Mutating a minibinder against the urease accessory protein UreF

The target is the urease accessory protein UreF from Steroidobacteraceae, or possibly one domain of it.

Target sequence: MKDEPFALEWIAGVARCAIGTLDLPVLLRLHRAARLGDDDGLQRWGRFLLAARETEELRAEDRHMGSALARILRELGARLPSRNHPGYAEMFAVACVHWNIGEDEVLQAYAWAWAENQVLAAVKLVPLGQSAGQRMLHALVPLLEEIAVQAFDIDDEGIGACAVMQGLASARHETQYTRLFRS

Starting binder sequence: MTFREIFEIYEEAVEMLIDSGGDAEAIFEEADNSQNSGFYKLILALVLVRFIVFFDDDDDDDDDDDE

Structure prediction before any mutation:
């Protein structure tokens, strides 16, 4: 069980300082831009978020997930911006507008989907058992609710302040973390 | 909507995809009949993204069992 508390604390730290202060406030702006048909705003905030990813590996992952979601949305008849290099959060916002999902739910769904992906990775890589994964997800819920609410209060100048600090730690930890979880 | 409700929708979406053998179009049509159909469709799309990313990591076409 030593590995479960370690993984949970790591995921919670990234959620609080990166997801909550960077991804979610940017996603709110992406959603508003998508709802208003503001393609320039979509592109501007999408590029902002992509540039904020600390490493090329993180940017490539973001683009890969964004491309996958864009492919699904295109198959389902959603209207996509034609000149984007689609990032995940940008396509997530487009999906939510297409399906009439409001701002509160957009942030909650994104935070949950992110957390679930992190927990799934921990289950596979550490490894942890399925019961450990479920415990971690349930333990994260209060934090996910908190950061989804707090994102509304972050103005443009506050976006990413904590994420810069967490991004530096994540870049170093991500290399060691991947090897540790694989062991 | 609460995170408990999100958990329930997600679990249902995963079961539907497994039971269907991955026929996403059929499942998306069935989601139209559910309460909160837009949210169900979002969750289904997110599950599909995971399948695409996890199982489509390899070179395309080279991994296909079909010739």
């Amino acid at each position: 069980m030593k590995d479960e508390p370690f993984a949970l604390e790591w995921i919670a730290g990234v959620a609080r300082c990166a997801i909550g202060t960077l991804d979610l406030p940017v996603l709110l702006r992406l959603h508003r831009a998508a709802r208003l048909g503001d393609d320039d705003g979509l592109q501007r905030w999408g590029r902002f978020l992509l540039a904020a990813r600390e490493t090329e590996e993180l940017r490539a992952e973001d683009r890969h997930m964004g491309s996958a979601l864009a492919r699904i949305l295109r198959e389902l008849g959603a209207r996509l911006p034609s000149r984007n290099h689609p990032g995940y959060a940008e396509m997530f916002a487009v999906a939510c507008v297409h399906w009439n999902i409001g701002e509160d739910e957009v942030l909650q769904a994104y935070a949950w989907a992110w957390a679930e992906n992190q927990v799934l990775a921990a289950v596979k890589l550490v490894p942890l058992g399925q019961s450990a994964g479920q415990r971690m997800l349930h333990a994260l819920v209060p934090l996910l609710e908190e950061i989804a609410v707090q994102a509304f209060d972050i103005d443009d100048e506050g976006i990413g302040a904590c994420a810069v600090m967490q991004g530096l730690a994540s870049a170093r930890h991500e290399t060691q973390y991947t090897r540790l979880f694989r062991s | 909507m609460t995170f408990r409700e999100i958990f329930e929708i997600y679990e249902e979406a995963v079961e539907m995809l497994i039971d269907s053998g991955g026929d996403a179009e059929a499942i998306f049509e069935e989601a139209d009949n559910s309460q909160n159909s837009g949210f169900y469709k979002l969750i289904l799309a997110l599950v599909l993204v995971r399948f695409i990313v996890f199982f489509d990591d390899d070179d395309d076409d080279d991994d296909d069992d079909d010739e």

All structures and effects described here come from a predictive model, not from measurement, and real binding may differ.

The first round makes Y10→W in the binder's first helix, where the tyrosine lies against target W112 and E116 and hydrogen bonds to the latter. The mutant is predicted to bind better and becomes the baseline. The tryptophan gives up the hydrogen bond but keeps both neighbours and reaches target A113. Covering this patch with a broader ring is probably worth more than the polar contact.

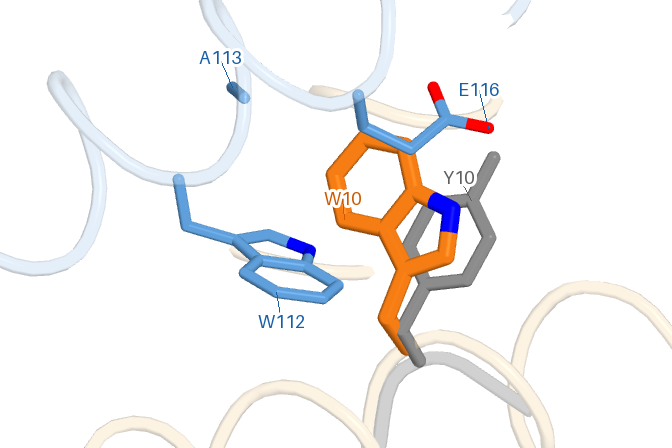
Y10→W, with the old side chain in gray, the new one in orange, and target W112, A113 and E116 in blue. Dashes in these pictures mark polar contacts in a single prediction; some don't hold up in repeat predictions, and the text doesn't count them.

Next comes F28→S + F54→I. Binder F28, in the second helix, rests on target L76 and W99, while F54, in the third, meets target L120. This pair is predicted to bind worse and is dropped. The serine only grazes target L76, and the isoleucine finds no lasting contact. Lost hydrophobic burial is the likely cause, though the cost cannot be divided between the two sites.

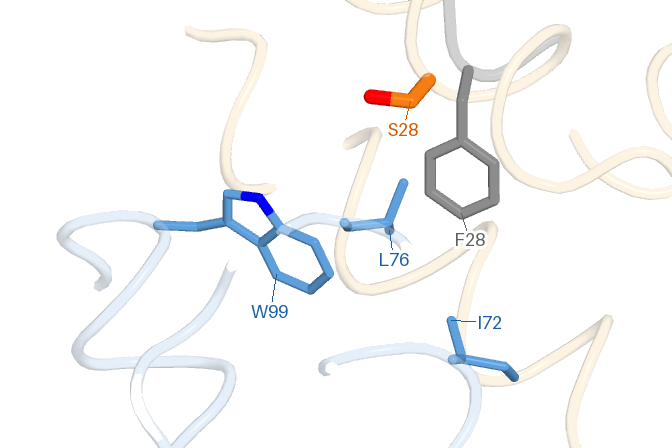
F28→S, shown with target I72, L76 and W99.

Round three tries F3→M + L46→M. In the first helix, F3 sits among target Q108, A111, W112, V141, L144 and E145; in the third, L46 touches target F92. Predicted binding is about the same, so the baseline stays. M3 keeps most of the ring's neighbours and makes a backbone hydrogen bond to target E145, while M46 adds target A113. Flexible, nonpolar methionine seems an adequate substitute at these sites.

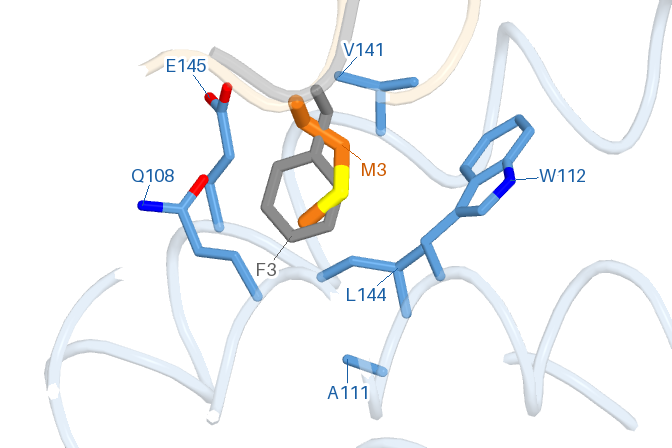
F3→M among target Q108, A111, W112, V141, L144 and E145.

E25→L changes a second-helix glutamate that has no stable contact with the target. The design is predicted to bind much as before and is not kept. The leucine does not engage the target either, so its hydrophobic surface presumably goes unused.

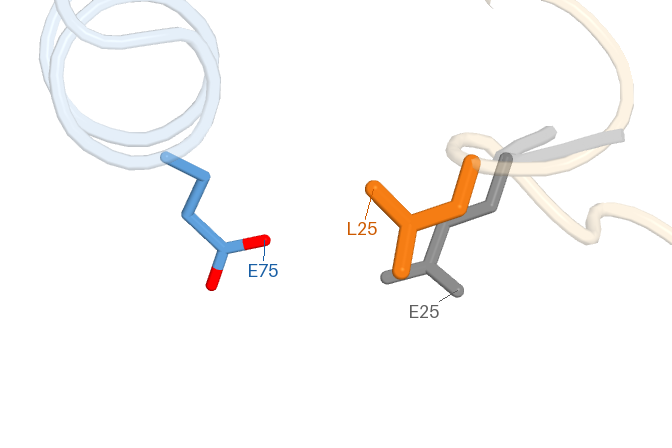
E25→L, shown with target E75.

Round five combines A24→I + D58→Y, one in the second helix and one in the binder's acidic tail. Neither original residue holds a contact with the target. The result is predicted to bind better, and both mutations enter the baseline. I24 just brushes target E75 and Y58 has no regular partner, so the contacts do little to explain the gain.

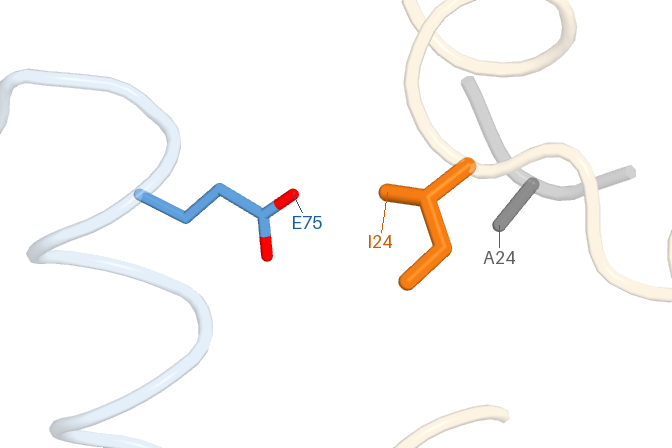
A24→I, shown with target E75.

In F7→K + D60→P, the first-helix phenylalanine starts out against target W112 and Q134, and the tail aspartate is off the interface. Predicted binding is better, and the pair is carried forward. K7 retains only the contact with target W112, and P60 makes none that persists. Lysine can lay its carbon chain along a ring while leaving its charge in water, which may suit this site, but the source of the improvement is unclear.

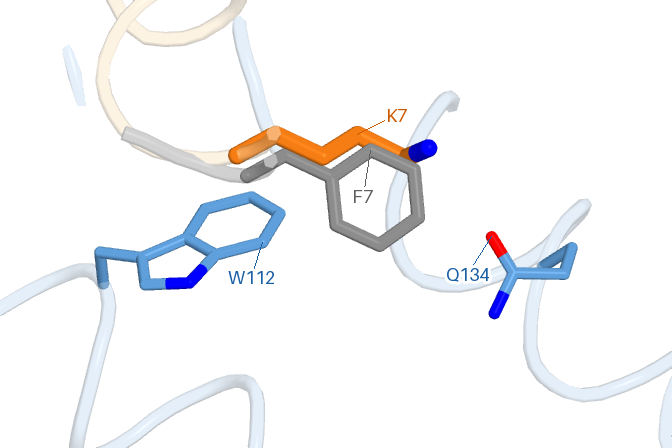
F7→K beside target W112 and Q134.

Round seven is F28→Y + V53→I. Binder F28 contacts target L76 and W99, and V53, late in the third helix, contacts target H64 and M65. The variant is predicted to bind about as well as the baseline, which stands. Both new side chains keep the same partners, suggesting room for an added hydroxyl and an added carbon without much to gain from them.

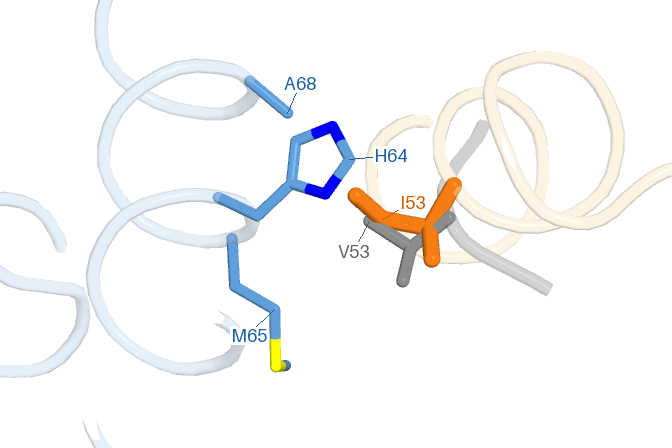
V53→I near target H64, M65 and A68.

I6→L + L48→A alters a first-helix residue that touches target Q108 and W112 and a third-helix residue that leans on target I72. The design is predicted to bind worse and is set aside. L6 keeps its partners and adds target A109, but A48 scarcely reaches target I72. Binder F28 also picks up target I72 and loses W99. Shortening residue 48 may leave a gap that draws the ring away, although the change at position 6 could contribute too.

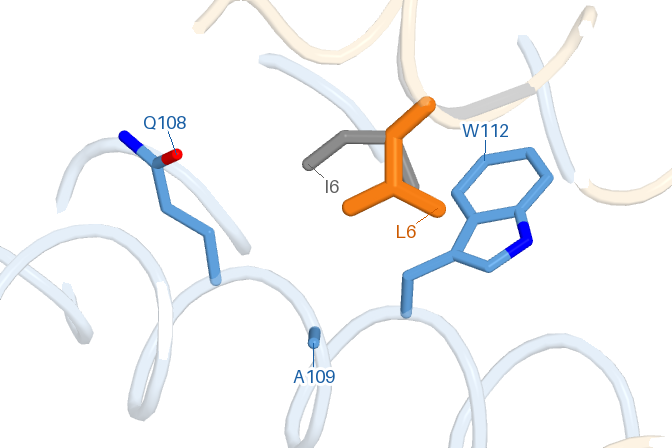
I6→L with target Q108, A109 and W112.

Round nine makes A45→G + Y58→V. Binder A45, in the third helix, sets its methyl group against target W99, while Y58 has no settled contact. Binding is predicted to be worse, and neither mutation is kept. G45 loses target W99 and only skims I72; V58 lightly touches target H64. Glycine removes a small hydrophobic contact and tends to destabilize helices, a plausible explanation that is not separated from the loss of the tyrosine.

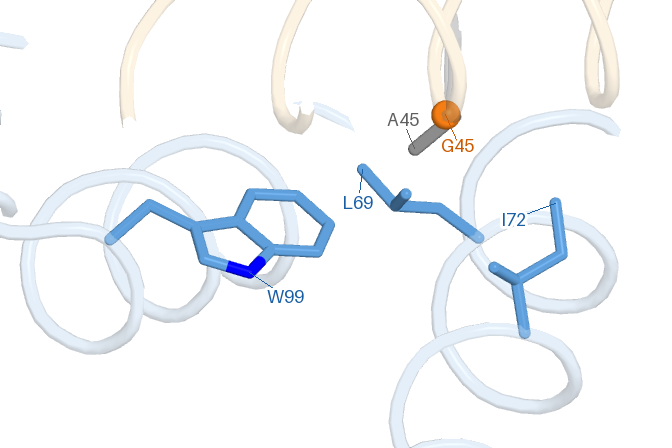
A45→G, shown with target L69, I72 and W99.

Three mutations arrive together in F3→D + E11→F + F39→Y. Binder F3 nestles among target Q108, W112, V141, L144 and E145, and E11 grazes target Q134. F39, early in the third helix, covers target I101, E105 and A109. This design is predicted to bind far worse and is discarded. D3 hydrogen bonds to target W112 and touches V141 but loses the other neighbours, and binder M1 loses its backbone hydrogen bond to target Q108. F11 has no lasting partner, while Y39 keeps the old contacts. The main suspect is the short, charged aspartate in a largely hydrophobic site beside target E145.

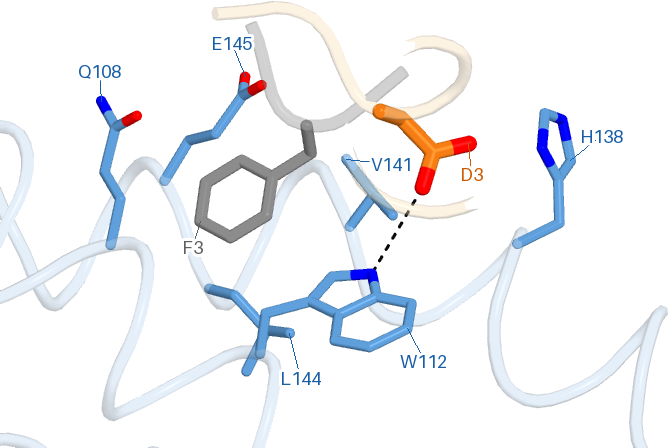
F3→D among target Q108, W112, H138, V141, L144 and E145.

Round eleven tests I6→L + K7→Y + D64→T. Binder I6 meets target Q108 and W112, K7 lies along that same tryptophan, and D64 is a tail residue without a regular contact. The combination is predicted to bind far worse, leaving the baseline unchanged. L6 and Y7 keep those partners, and Y7 adds a hydrogen bond to target Q134. Elsewhere, however, binder M1 loses its bond to target Q108 and binder F39 loses target E105. The first helix may be sitting less well. Both designs containing I6→L have fared worse, but neither isolates it.

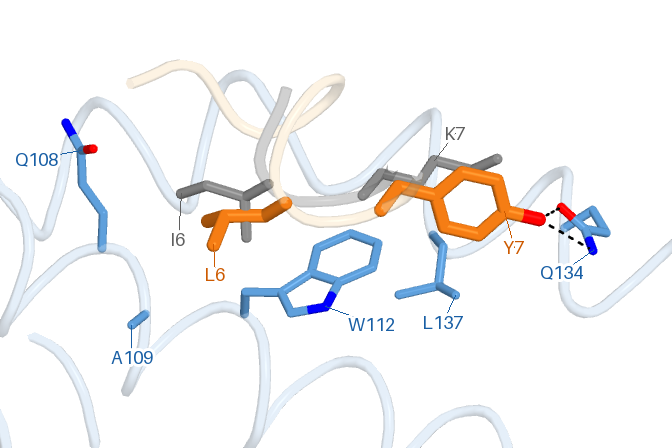
I6→L + K7→Y with target Q108, A109, W112, Q134 and L137.

I18→E + I43→M + V53→I follows. Binder I18, in the first helix, is off the interface; in the third, I43 just reaches target A109 and V53 contacts target H64 and M65. The trio is predicted to bind better and becomes the baseline. M43 now rests against target A109, I53 keeps the valine's partners, and E18 stays free of the target. Since V53→I was part of a neutral pair earlier, the methionine's longer reach or a more polar exterior at position 18 may matter more, but neither is tested alone.

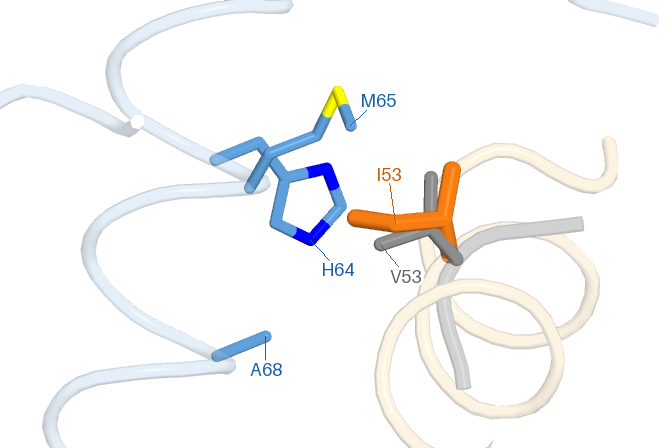
V53→I, shown with target H64, M65 and A68.

Round thirteen pairs F28→Y + L48→M, where the phenylalanine touches target L76 and W99 and the leucine touches target I72. Predicted binding hardly moves, and the pair is not adopted. Both replacements keep those contacts, though binder L46 loses target Y88. Set beside the earlier serine and alanine variants, this suggests that nonpolar bulk matters more here than exact identity.

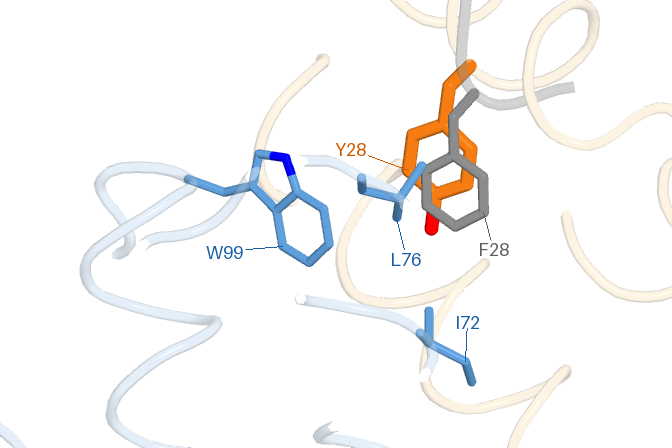
F28→Y beside target I72, L76 and W99.

D61→E lengthens a tail residue that has no consistent contact with the target. The mutant is predicted to bind about equally well, so the aspartate stays. The glutamate also finds no partner, and binder R50 loses its contact with target N117 at no evident cost. Preserving a charge away from the interface would be expected to change little.

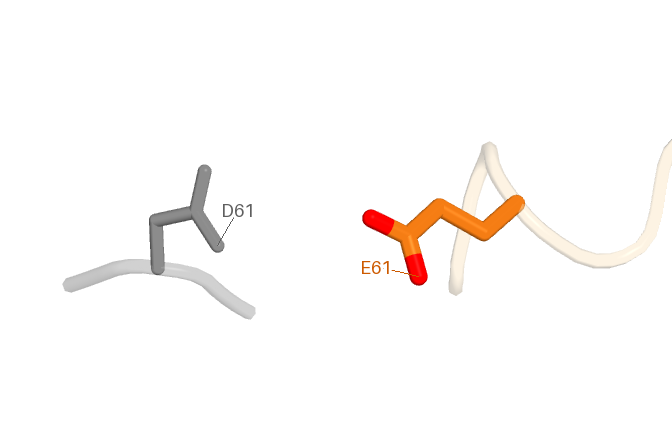
D61→E, with the old binder laid onto the new pose and no target residue near enough to draw.

Round fifteen makes E25→L + V49→A + I52→M. Binder E25 is off the interface, while in the third helix V49 touches target M65, A68 and L69, and I52 touches target A68 and I72. Binding is predicted to be about the same, and the baseline is retained. A49 keeps only target A68, and binder R50 and F54 both lose target L120. In return, M52 adds target R71, L25 brushes target E75 and L76, and binder I24 settles against target I72, E75 and L76. The gains and losses may simply cancel.

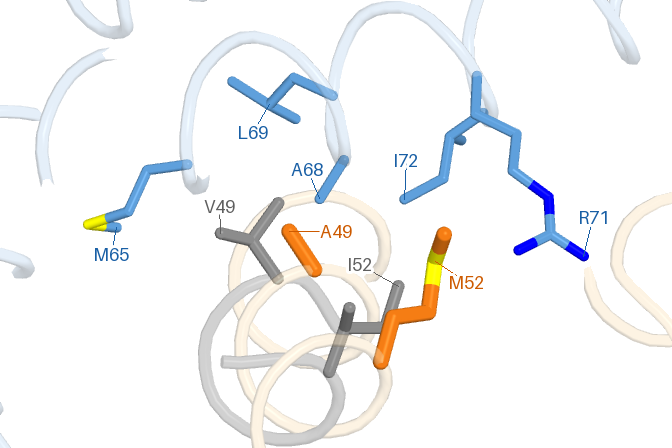
V49→A + I52→M with target M65, A68, L69, R71 and I72.

In M1→Q + F39→I, the original methionine touches target E105 and hydrogen bonds through its backbone to target Q108, and the phenylalanine spans target I101, E105 and A109. The pair is predicted to bind far worse and is rejected. Q1 has only a glancing contact with target E145, and I39 keeps only target I101. Binder F54 also loses target L120, and new contacts from binder T2 and L42 apparently do not compensate. Both mutations withdraw from the patch around target E105, which probably accounts for the loss.

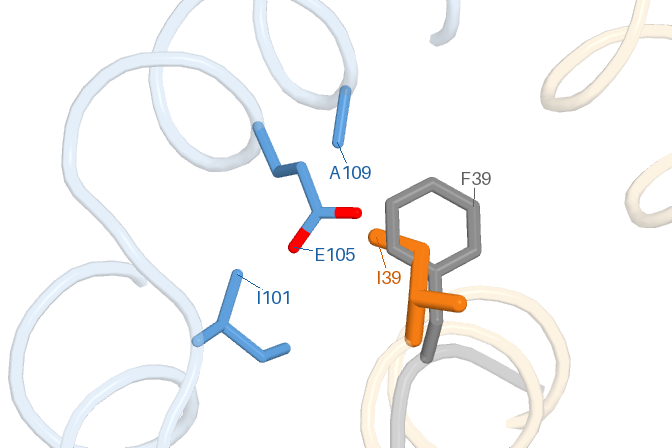
F39→I near target I101, E105 and A109.

Round seventeen takes I52→M alone, replacing the isoleucine that lies against target A68 and I72. It is predicted to bind about as well as the baseline and is not kept. The methionine has the same two partners, without the earlier contact to target R71, so either hydrophobic side chain seems to serve.

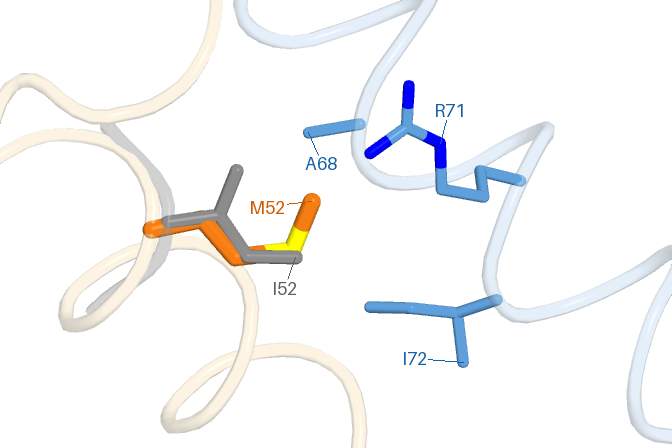
I52→M beside target A68, R71 and I72.

The best design overall is the baseline set in round twelve, carrying F7→K + Y10→W + I18→E + A24→I + I43→M + V53→I + D58→Y + D60→P. It is predicted to bind far better than the starting binder, and its interface is modelled with confidence.

Final binder sequence: MTFREIKEIWEEAVEMLEDSGGDIEAIFEEADNSQNSGFYKLMLALVLVRFIIFFDDYDPDDDDDDE

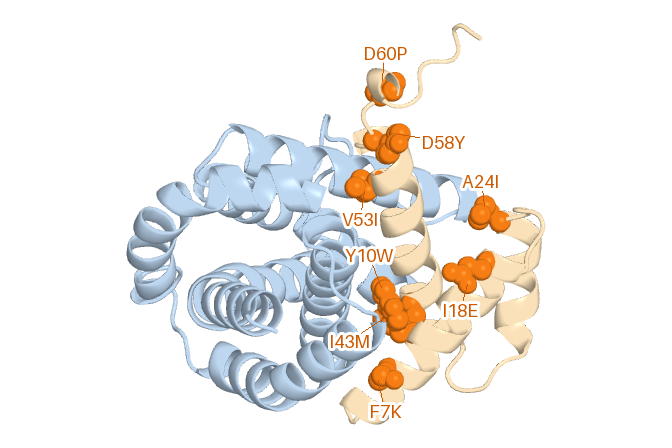
The whole final complex, with the target in pale blue, the binder in pale orange, and side chains that differ from the start as orange spheres.

The predictions favor a mostly hydrophobic interface carried by the binder's first and third helices. Around target W112, they favor a large nonpolar residue at binder position 3, the original isoleucine at 6 and tryptophan at 10, the only improvement traced to a single mutation. Lysine is accommodated at 7. Near target E105, Q108 and A109, the favored design uses M1, F39 and M43. All three designs predicted to bind far worse lose the backbone hydrogen bond from binder residue 1 to target Q108, though that does not establish it as the cause.

Across target I72, L76 and W99, the predictions favor an aromatic ring at binder position 28, alanine at 45, and leucine or methionine at 48. Nonpolar residues at 42, 46, 49, 52, 53 and 54 continue the binder's contact face, and its R50 forms a salt bridge with target E116. Several substitutions of similar bulk are tolerated, while gains involving the tail remain unexplained. The changes to avoid, each inferred from combined mutations, are a charge at position 3, glycine at 45, leucine at 6 (especially with tyrosine at 7), glutamine at 1, and smaller side chains at 28, 39, 48 or 54.